# Mutating a nanobody against the BioD surface

The target is the ATP-dependent dethiobiotin synthetase BioD from a Schekmanbacteria bacterium, an enzyme of biotin synthesis. The binder is a nanobody.

Target sequence: MKQKKSKAKGVFITGTDTEVGKTVIASSLAMHLVSRGIKVSVMKPIETGCKIRSKILAPADGINLKYASASDISLSQIVPSRYKNPLAPMPASRIEKKPVNLKRIKECFDTVKKIGDFCIVEGLGGIMVPITKDYFVRDMIKDFGFPLIIVARPLLGTINHTALTVEAAKKGKIKISAIVISGYNRKTKNIAEKTNPDVLRELFPEIPIFIFPKIERINSTTIRKEASSLLAPLADLLLQ

Starting nanobody: EVQLVESGGGLVQAGGSLRLSCVASGIIVSKYIMAWYRQPPGNERDWVATIWKERTNYADSVKGRFTVSRDNAKNTLYLQMNSLEPEDTATYYCWDNHENIWGQGTLVTVSS

Modelled complex:
């Protein structure tokens, strides 16, 4: 009798840097999975740089994830830790005099991962961002136990940043499912942008590399649904 | 310049078979993630199948009926479509993840 390997129950999405497109990739993947009838749960364990709305920290990334996943999970469980200052959690928690509650974060994760068929966790910043003095994003990835997607920029500097991220993940014995180059301009005249994907493929031949295009005008749900379909091959890789 | 040229579409009766081909130039099909998509008349483009290295994956609607494969010597991607149904009527596109390039498409019409 043929027996299939069990599929992954979730994925952790990290970036090579801040603002590399993690939320766009996570939201697009969630929308794609939902369109296939998969019950998706989402989490942004820590969000910094939250705007204040009526004395409440509004987590923009977490709100986007909740919308994209059509999730009924409360925003307080999706984003259990929030800071106003757009800093790493370690300094933000000190400035705001609000310690990072790792126990609460783990409790929320344990709840969130059990609710759906597939859990998407969006990390904050890059893999070596300090959450506390002795606890980095990499440690959270290890504790959550999900395979990793690394989101990278297409432009100059991305080779070094991606290689450092891969090295840090491998040192932590974290499985890397894919690298996603987000915001790629196919018509670019920039030599680095044109060649970077193949350089990364040469450096990491065991890691599938997906290119997600730059979308010039995203102003409707229909356009976001079309963009999310480009992640179908990545979704299938994760579900196997 | 990267180009993807699909062929093998046509009119076929329900229950029939077709084999689509995608000949690539300017890119090596064995090196990159390659996929088939289809666009039914008046609808959005839907994912059909993906191949990367030895791994293949299929949309639920075609699983067991369609097979994606490649011939590295001919730099050609194939889609073998069996047990065709009228709902399989669409323009079929070859897609390359590296350049995010589509071919011109090949029309498959399945009559009842």
């Amino acid at each position: 009798m043929k027996q299939k390997k069990s599929k992954a129950k979730g994925v952790f999405i990290t970036g090579t840097d801040t603002e590399v497109g993690k939320t766009v990739i996570a939201s697009s993947l969630a929308m794609h999975l939902v369109s296939r009838g998969i019950k998706v749960s989402v989490m942004k364990p820590i969000e910094t740089g939250c705007k204040i709305r009526s004395k409440i920290l509004a987590p923009a990334d977490g709100i986007n994830l909740k919308y994209a996943s059509a999730s009924d999970i409360s925003l307080s469980q999706i984003v259990p830790s929030r800071y106003k200052n757009p800093l790493a959690p370690m300094p933000a928690s000190r400035i705001e005099k609000k310690p990072v509650n790792l126990k609460r974060i783990k409790e929320c994760f344990d709840t969130v991962k059990k609710i759906g068929d597939f859990c998407i966790v969006e990390g904050l910043g890059g893999i070596m961002v300090p959450i506390t003095k002795d606890y980095f994003v990499r440690d959270m990835i290890k504790d959550f136990g999900f395979p990793l997607i690394i989101v990278a920029r297409p432009l100059l500097g991305t080779i070094n940043h991606t290689a450092l991220t891969v090295e840090a993940a491998k040192k932590g014995k974290i499985k890397i499912s894919a690298i996603v180059i987000s915001g790629y301009n196919r018509k670019t005249k920039n030599i680095a942008e044109k060649t970077n994907p193949d350089v990364l493929r040469e450096l990491f031949p065991e890691i599938p590399i997906f290119i997600f295009p730059k979308i010039e005008r995203i102003n409707s749900t229909t356009i976001r649904k079309e963009a999310s379909s480009l992640l179908a091959p990545l979704a299938d890789l994760l579900l196997q | 310049e990267v180009q993807l040229v699909e062929s093998g579409g046509g009119l076929v009766q329900a229950g029939g078979s077709l084999r689509l081909s995608c000949v690539a130039s300017g890119i090596i099909v064995s090196k990159y993630i390659m996929a088939w998509y289809r666009q039914p008349p008046g609808n959005e483009r839907d994912w059909v199948a993906t191949i990367w290295k030895e791994r293949t994956n299929y949309a639920d609607s075609v699983k067991g009926r369609f097979t994606v494969s490649r011939d590295n010597a001919k730099n050609t991607l194939y889609l073998q479509m069996n047990s065709l149904e009228p709902e399989d009527t669409a323009t079929y596109y070859c897609w390359d993840n590296h350049e995010n390039i589509w071919g011109q498409g090949t029309l498959v019409t399945v009559s009842s």

The structures here are computed, and so are the verdicts: "better" and "worse" reflect predicted interface quality, not measured affinity. Whether any of these nanobodies really binds is unknown. Residues are numbered sequentially along each chain as shown, not by an antibody scheme.

The site on the target combines a greasy floor with a polar rim. Strand residues Ile209 to Pro213 lie beside a helical stretch running from Ser228 to Leu237, which offers Leu230, Ala232 and Pro233 as well as the acidic Asp236. Around them sit Asp198 and Arg201 on another helix, and Tyr184, Arg186, Pro208 and Gln240 in loops.

In the starting model, the nanobody's CDR1 places Tyr32 against Asp198 and Arg201, with a hydrogen bond to Asp198, and Ile33 against Phe210. From the framework, Tyr37 hydrogen-bonds to the backbone of Ser229 and Trp47 covers Ala232 and Asp236. In CDR2, Trp52 lies on Ile207 and Pro208, Lys53 hydrogen-bonds to the backbone of Pro205, and Asn57 touches Asp236. CDR3 adds Trp95 on Pro233 and Ile101 on Arg186. This nanobody is the first parent.

## 1. Ile33Val and Glu99Asp

The first candidate carries Ile33Val in CDR1 and Glu99Asp in CDR3, and it is predicted to bind worse than the parent. In the parent, Ile33 rests on the target's Phe210, while Glu99 makes only slight contact with Arg186. The candidate's own model is too uncertain to show what replaces them. Both mutations shorten a side chain, so lost reach is a plausible reason, but the two effects cannot be separated. The parent stays.

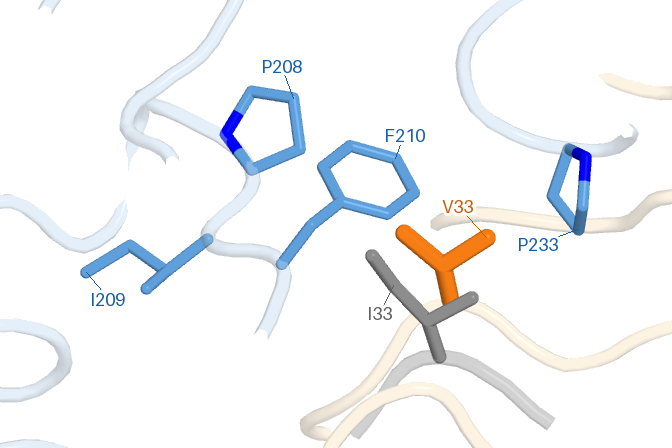
Ile33Val, with the old side chain in gray, the new one in orange, and the target's Pro208, Ile209, Phe210 and Pro233 in blue. These views use one predicted model apiece and draw its polar contacts as dashes; only those that persist from model to model count as bonds in the text.

## 2. Tyr32Asp

Here a single CDR1 mutation, Tyr32Asp, gives a candidate that is predicted to bind worse. The parent's Tyr32 lies against Asp198 and Arg201 of the target and hydrogen-bonds to Asp198. No reliable placement emerges for the aspartate. The likely problem is that a small, negative side chain gives up the aromatic surface and brings like charge near Asp198. The parent is unchanged.

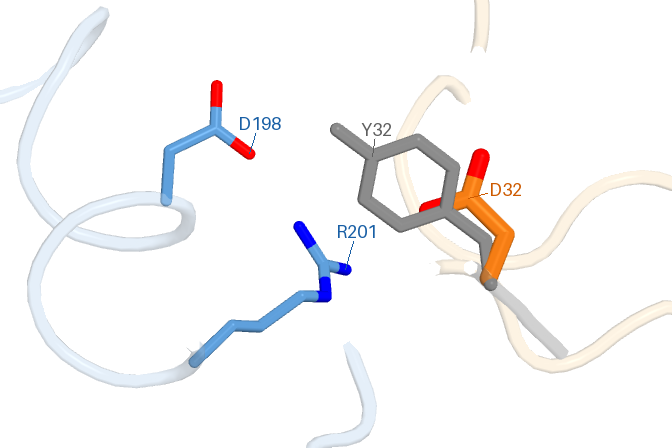
Tyr32Asp, shown with the target's Asp198 and Arg201.

## 3. Lys53Arg and Asn100Tyr

This candidate pairs Lys53Arg in CDR2 with Asn100Tyr in CDR3, and it is predicted to bind better than the parent. Lys53 had a hydrogen bond to the backbone of Pro205; Arg53 only grazes Pro205 and Pro208. The larger change is at position 100. Asn100 made light contact with Arg186, Pro213 and Leu230, whereas Tyr100 lies against Tyr184, Arg186, Ile211 and Pro213 and hydrogen-bonds to the backbone of Ile211.

The whole nanobody also resettles. Ile33 gains Leu230 and Tyr37 gains contact with the Ser229 side chain, while Trp47 loses Asp236 and Trp95 loses Pro233. The broad aromatic ring of Tyr100 probably helps, though the pairing leaves the share of each mutation open. Both are carried forward in the new parent.

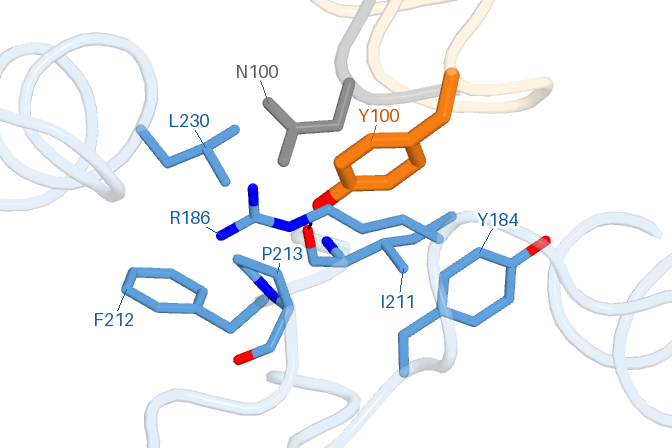
Asn100Tyr, shown with the target's Tyr184, Arg186, Ile211, Phe212, Pro213 and Leu230.

## 4. Ala59Gly

Ala59Gly, late in CDR2, is predicted to bind better than the parent. Neither the alanine nor the glycine has a lasting contact with the target. The differences elsewhere are losses: Asn57 gives up a hydrogen bond to the backbone of Ala232, and Tyr100 moves off Pro213. The contacts therefore do not explain the gain. Gly59 joins Arg53 and Tyr100 in the new parent.

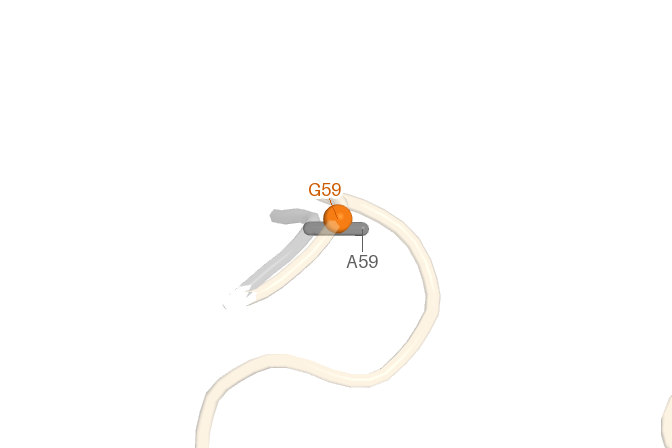
Ala59Gly, with no target residue close enough to be drawn.

## 5. Glu54Gly and Tyr100Asp

With Glu54Gly in CDR2 and Tyr100Asp in CDR3, the candidate is predicted to bind far worse. Glu54 has no lasting contact in the parent, but Tyr100 covers Tyr184, Arg186 and Ile211 of the target and hydrogen-bonds to the backbone of Ile211. The candidate's model is too unsure to read. Aspartate has no ring to cover that patch, which may account for much of the drop, although Glu54Gly could contribute. The parent is kept.

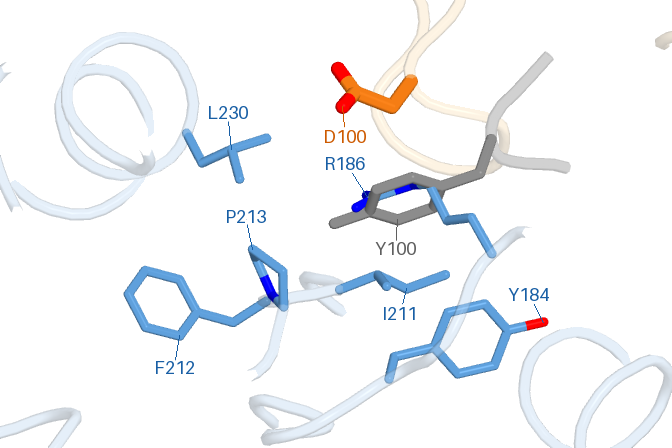
Tyr100Asp, shown with the target's Tyr184, Arg186, Ile211, Phe212, Pro213 and Leu230.

## 6. Thr50His and Arg53His

Two histidines enter CDR2 together, Thr50His and Arg53His, and the candidate is predicted to bind far worse than the parent. Thr50 hydrogen-bonds to the backbone of the target's Ser229 and touches Pro233; Arg53 merely brushes Pro208. Neither histidine can be placed with confidence. Thr50 has more to lose, and the bulkier histidine may not fit its place, but the pair is untested separately. The parent remains as it was.

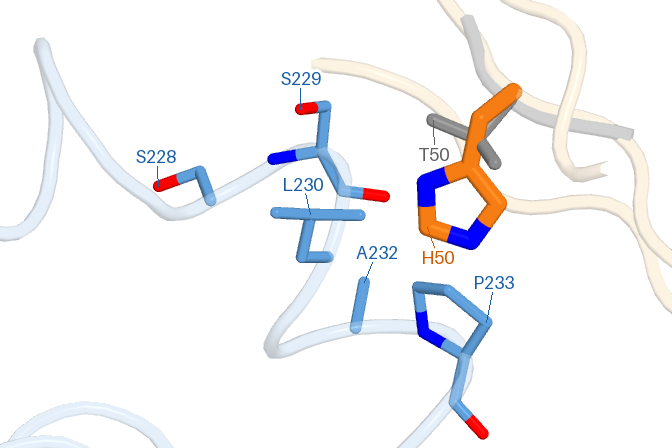
Thr50His, laid onto the parent's pose, with the target's Ser228, Ser229, Leu230, Ala232 and Pro233.

## 7. Asn57Leu and Tyr100Thr

Asn57Leu in CDR2 comes with Tyr100Thr in CDR3, and this candidate too is predicted to bind far worse. In the parent, Asn57 sits on Ala232 and Pro233 and hydrogen-bonds to Asp236, while Tyr100 holds its patch around Ile211. Leucine cannot hydrogen-bond through its side chain, and threonine lacks an aromatic ring, so both changes could hurt. How much each matters is unresolved, and the parent carries on.

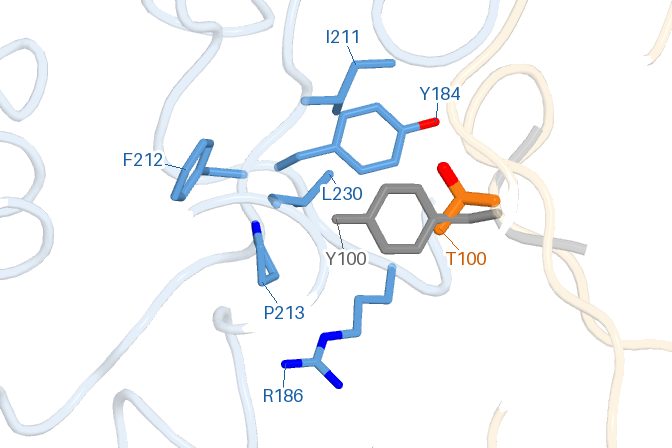
Tyr100Thr, laid onto the parent's pose, with the target's Tyr184, Arg186, Ile211, Phe212, Pro213 and Leu230.

## 8. Thr50Asn and Trp52Ala

The mutations here, Thr50Asn and Trp52Ala, are both in CDR2, and the candidate is predicted to bind far worse. The parent's Trp52 spreads over Pro208, Phe210 and Leu237 of the target, next to Thr50 with its contacts to Ser229 and Pro233. Alanine removes nearly all of the tryptophan's hydrophobic surface, a likely source of trouble, yet Thr50Asn changes a contacting residue as well. The parent holds its place.

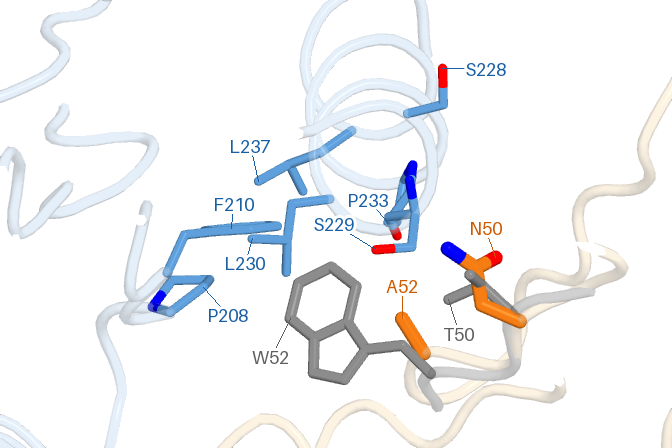
Trp52Ala and Thr50Asn, laid onto the parent's pose, with the target's Pro208, Phe210, Ser228, Ser229, Leu230, Pro233 and Leu237.

## 9. Tyr32Asp in the current parent

Tyr32Asp returns, now alongside Arg53, Gly59 and Tyr100, and it is predicted to bind far worse than this parent. Tyr32 no longer contacts Asp198 here, but it still lies on Arg201. Aspartate might be expected to attract that arginine, so opposite charge alone does not appear to be enough. The missing aromatic surface remains the simpler inference. The mutation is not carried forward.

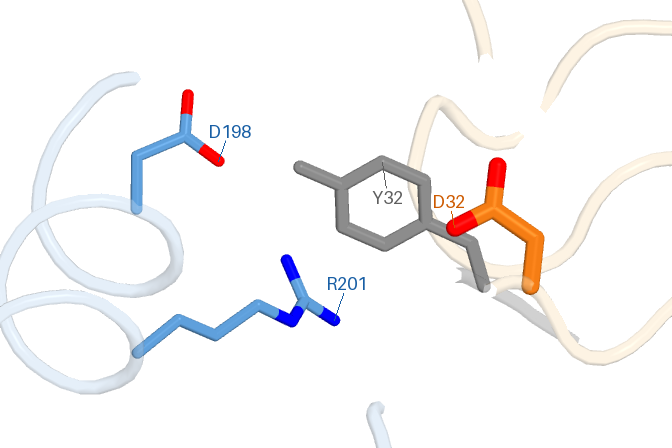
Tyr32Asp in the current parent, with the target's Asp198 and Arg201.

## 10. Asn57Arg

Asn57Arg, a lone change in CDR2, is predicted to bind far worse. Asn57 touches Ala232 and Pro233 and hydrogen-bonds to Asp236 in the parent. An arginine could in principle pair with the negative Asp236, but no dependable pose shows it doing so. Its much greater size may be too much for a spot that a compact asparagine fills. The parent keeps Asn57.

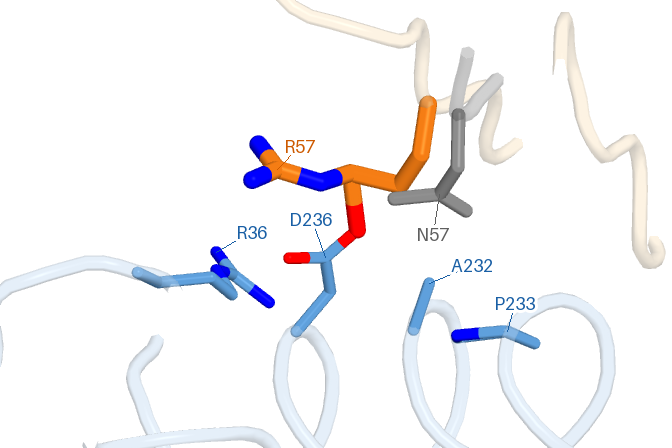
Asn57Arg, shown with the target's Arg36, Ala232, Pro233 and Asp236.

## 11. Arg55Ile

In CDR2 again, Arg55Ile is predicted to bind far worse than the parent. Arg55 lies along Leu237 and hydrogen-bonds to Gln240, at the end of the target's helical stretch. The isoleucine has no trustworthy placement. It is hydrophobic, as Leu237 is, but considerably shorter than arginine, and may simply cover too little. Arg55 stays in the parent.

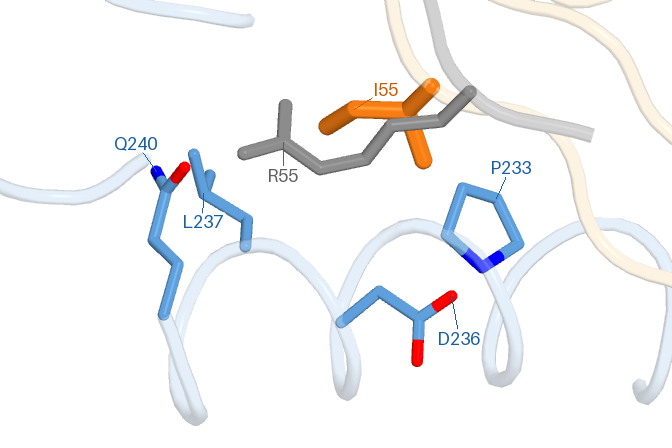
Arg55Ile, shown with the target's Pro233, Asp236, Leu237 and Gln240.

## 12. Tyr100Phe

Tyr100Phe removes a single hydroxyl group from CDR3, and the candidate is predicted to bind worse. This time the model is clear enough to compare. Phe100 still lies on Tyr184, Arg186 and Ile211 and even picks up Pro213, while Trp95 gains Ser229. What disappears is the hydrogen bond to the backbone of Ile211. Since the ring's contacts survive, that lost polar contact is the probable cause. Tyr100 remains in the parent.

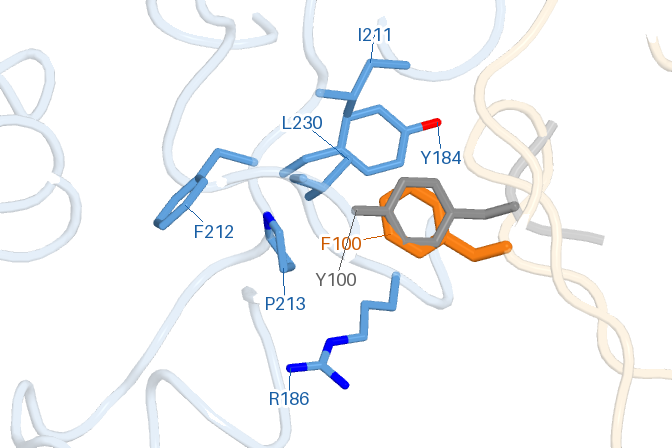
Tyr100Phe, shown with the target's Tyr184, Arg186, Ile211, Phe212, Pro213 and Leu230.

## 13. Thr50Leu and Asn57Glu

Thr50Leu and Asn57Glu, both in CDR2, combine in a candidate that is predicted to bind far worse. Leucine cannot replace the Thr50 side chain's hydrogen bond to the backbone of Ser229, and glutamate puts a negative charge where Asn57 had met the negative Asp236. Either could be damaging, and the uncertain model does not say which dominates. The parent is retained.

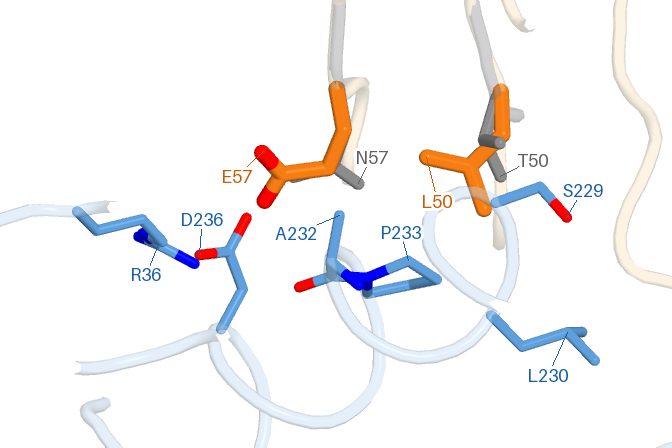
Asn57Glu and Thr50Leu, laid onto the parent's pose, with the target's Arg36, Ser229, Leu230, Ala232, Pro233 and Asp236.

## 14. Ile33Met and Tyr100Phe

This candidate joins Ile33Met in CDR1 to Tyr100Phe in CDR3 and is predicted to bind far worse than the parent. Ile33 nestles against Phe210 and Leu230 of the target. Tyr100Phe alone was predicted to be worse, but by less, so Ile33Met may add to the harm; methionine's longer, more flexible chain could suit the spot poorly. That remains tentative without Ile33Met on its own. The parent does not change.

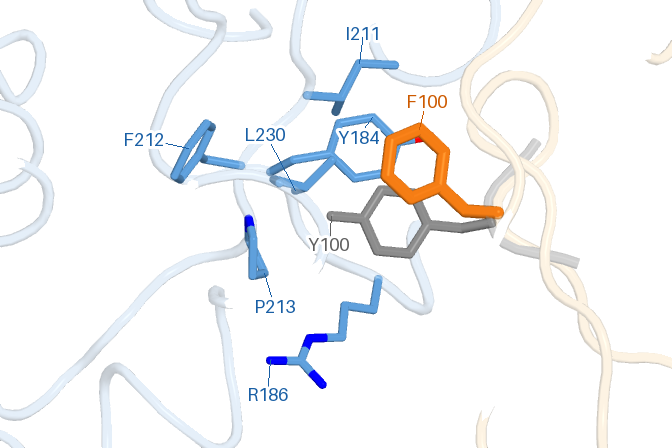
Tyr100Phe, laid onto the parent's pose, with the target's Tyr184, Arg186, Ile211, Phe212, Pro213 and Leu230.

## 15. Tyr32Trp and Arg53Ser

Tyr32Trp in CDR1 and Arg53Ser in CDR2 make a candidate that is predicted to bind far worse. Tyr32 lies on Arg201 in the parent, and Arg53 has only a glancing contact with Pro208. Tryptophan keeps an aromatic face but is larger, so crowding is possible; serine, for its part, loses both length and charge. With no confident pose to inspect, the blame stays shared. The parent continues.

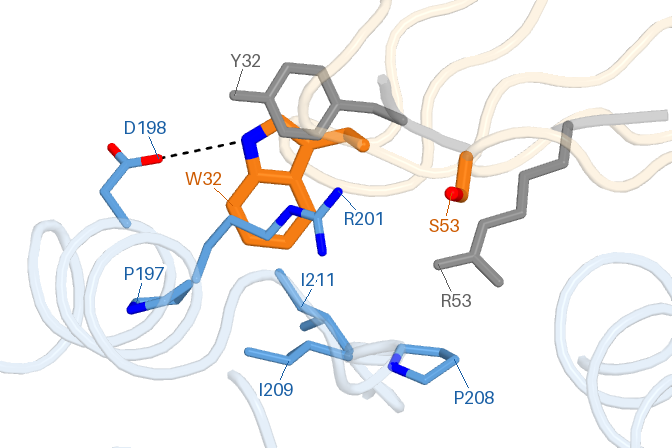
Tyr32Trp and Arg53Ser, shown with the target's Pro197, Asp198, Arg201, Pro208, Ile209 and Ile211.

## 16. Arg55Phe

Arg55Phe puts an aromatic ring in CDR2, and the candidate is predicted to bind better than the parent. The hydrogen bond from Arg55 to Gln240 is gone, but Phe55 keeps Leu237 and adds contact with Asp236. Nearby, Trp52 gains Pro233 as Asn57 leaves it. A broad hydrophobic ring plausibly suits Leu237 better than the arginine did, and covers more than the shorter isoleucine. Phe55 is carried forward.

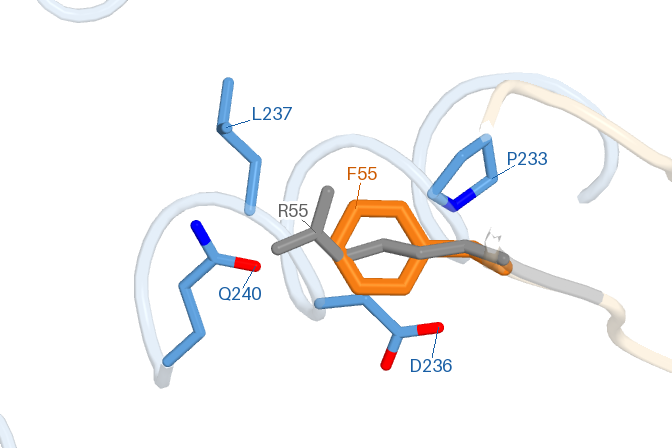
Arg55Phe, shown with the target's Pro233, Asp236, Leu237 and Gln240.

## The final design

The last candidate is the overall best. It differs from the starting nanobody by Lys53Arg, Arg55Phe, Ala59Gly and Asn100Tyr, and is predicted to bind far better than it. Confidence in its modelled interface is moderate.

Final nanobody: EVQLVESGGGLVQAGGSLRLSCVASGIIVSKYIMAWYRQPPGNERDWVATIWREFTNYGDSVKGRFTVSRDNAKNTLYLQMNSLEPEDTATYYCWDNHEYIWGQGTLVTVSS

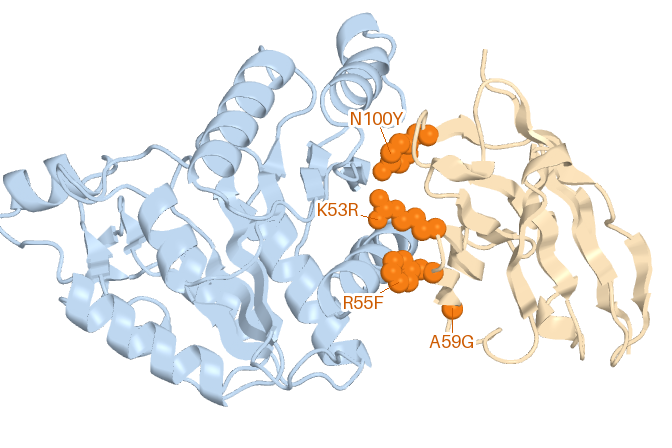
The whole final complex, with the target in pale blue, the nanobody in pale orange, and the side chains that differ from the start as orange spheres.

## What this target wants from a binder

The predictions favor aromatic side chains over the greasy floor, backed by a few well-placed polar contacts. Position 100 is the clearest case. Tyrosine there covers Tyr184, Arg186 and Ile211 and hydrogen-bonds to the backbone of Ile211. Phenylalanine alone is predicted to be worse, so the hydroxyl seems to count as well as the ring; aspartate and threonine also fared badly, though each had a partner mutation.

Position 55, facing Leu237, favors a large side chain: phenylalanine over arginine, and arginine over isoleucine. Trp52 covers Pro208, Phe210, Pro233 and Leu237 in the final model, and losing it coincided with a large predicted drop, shared with Thr50Asn. Ile33 fits between Phe210 and Leu230, and neither valine nor methionine improved matters, each in a pair.

Polar positions call for restraint. Asn57, beside Ala232 and Asp236, appears to need a compact, neutral, polar side chain: arginine alone is predicted to be far worse, and leucine and glutamate failed in pairs. Thr50 reaches the backbone of Ser229, and histidine, asparagine and leucine all did poorly there, always with a second mutation. At position 32, near Arg201 and Asp198, tyrosine is favored. Aspartate is the change to avoid, having lost out alone in two parents, while tryptophan was tried only alongside Arg53Ser.

Two gains teach less. Arg53 arrived with Tyr100, so its own value is unknown, and Gly59 helps in the predictions without any contact to show why. Other residues in the final interface, including Tyr37, Trp47, Trp95, Asn97 and His98, were never varied, so their importance is suggested only by their modelled contacts.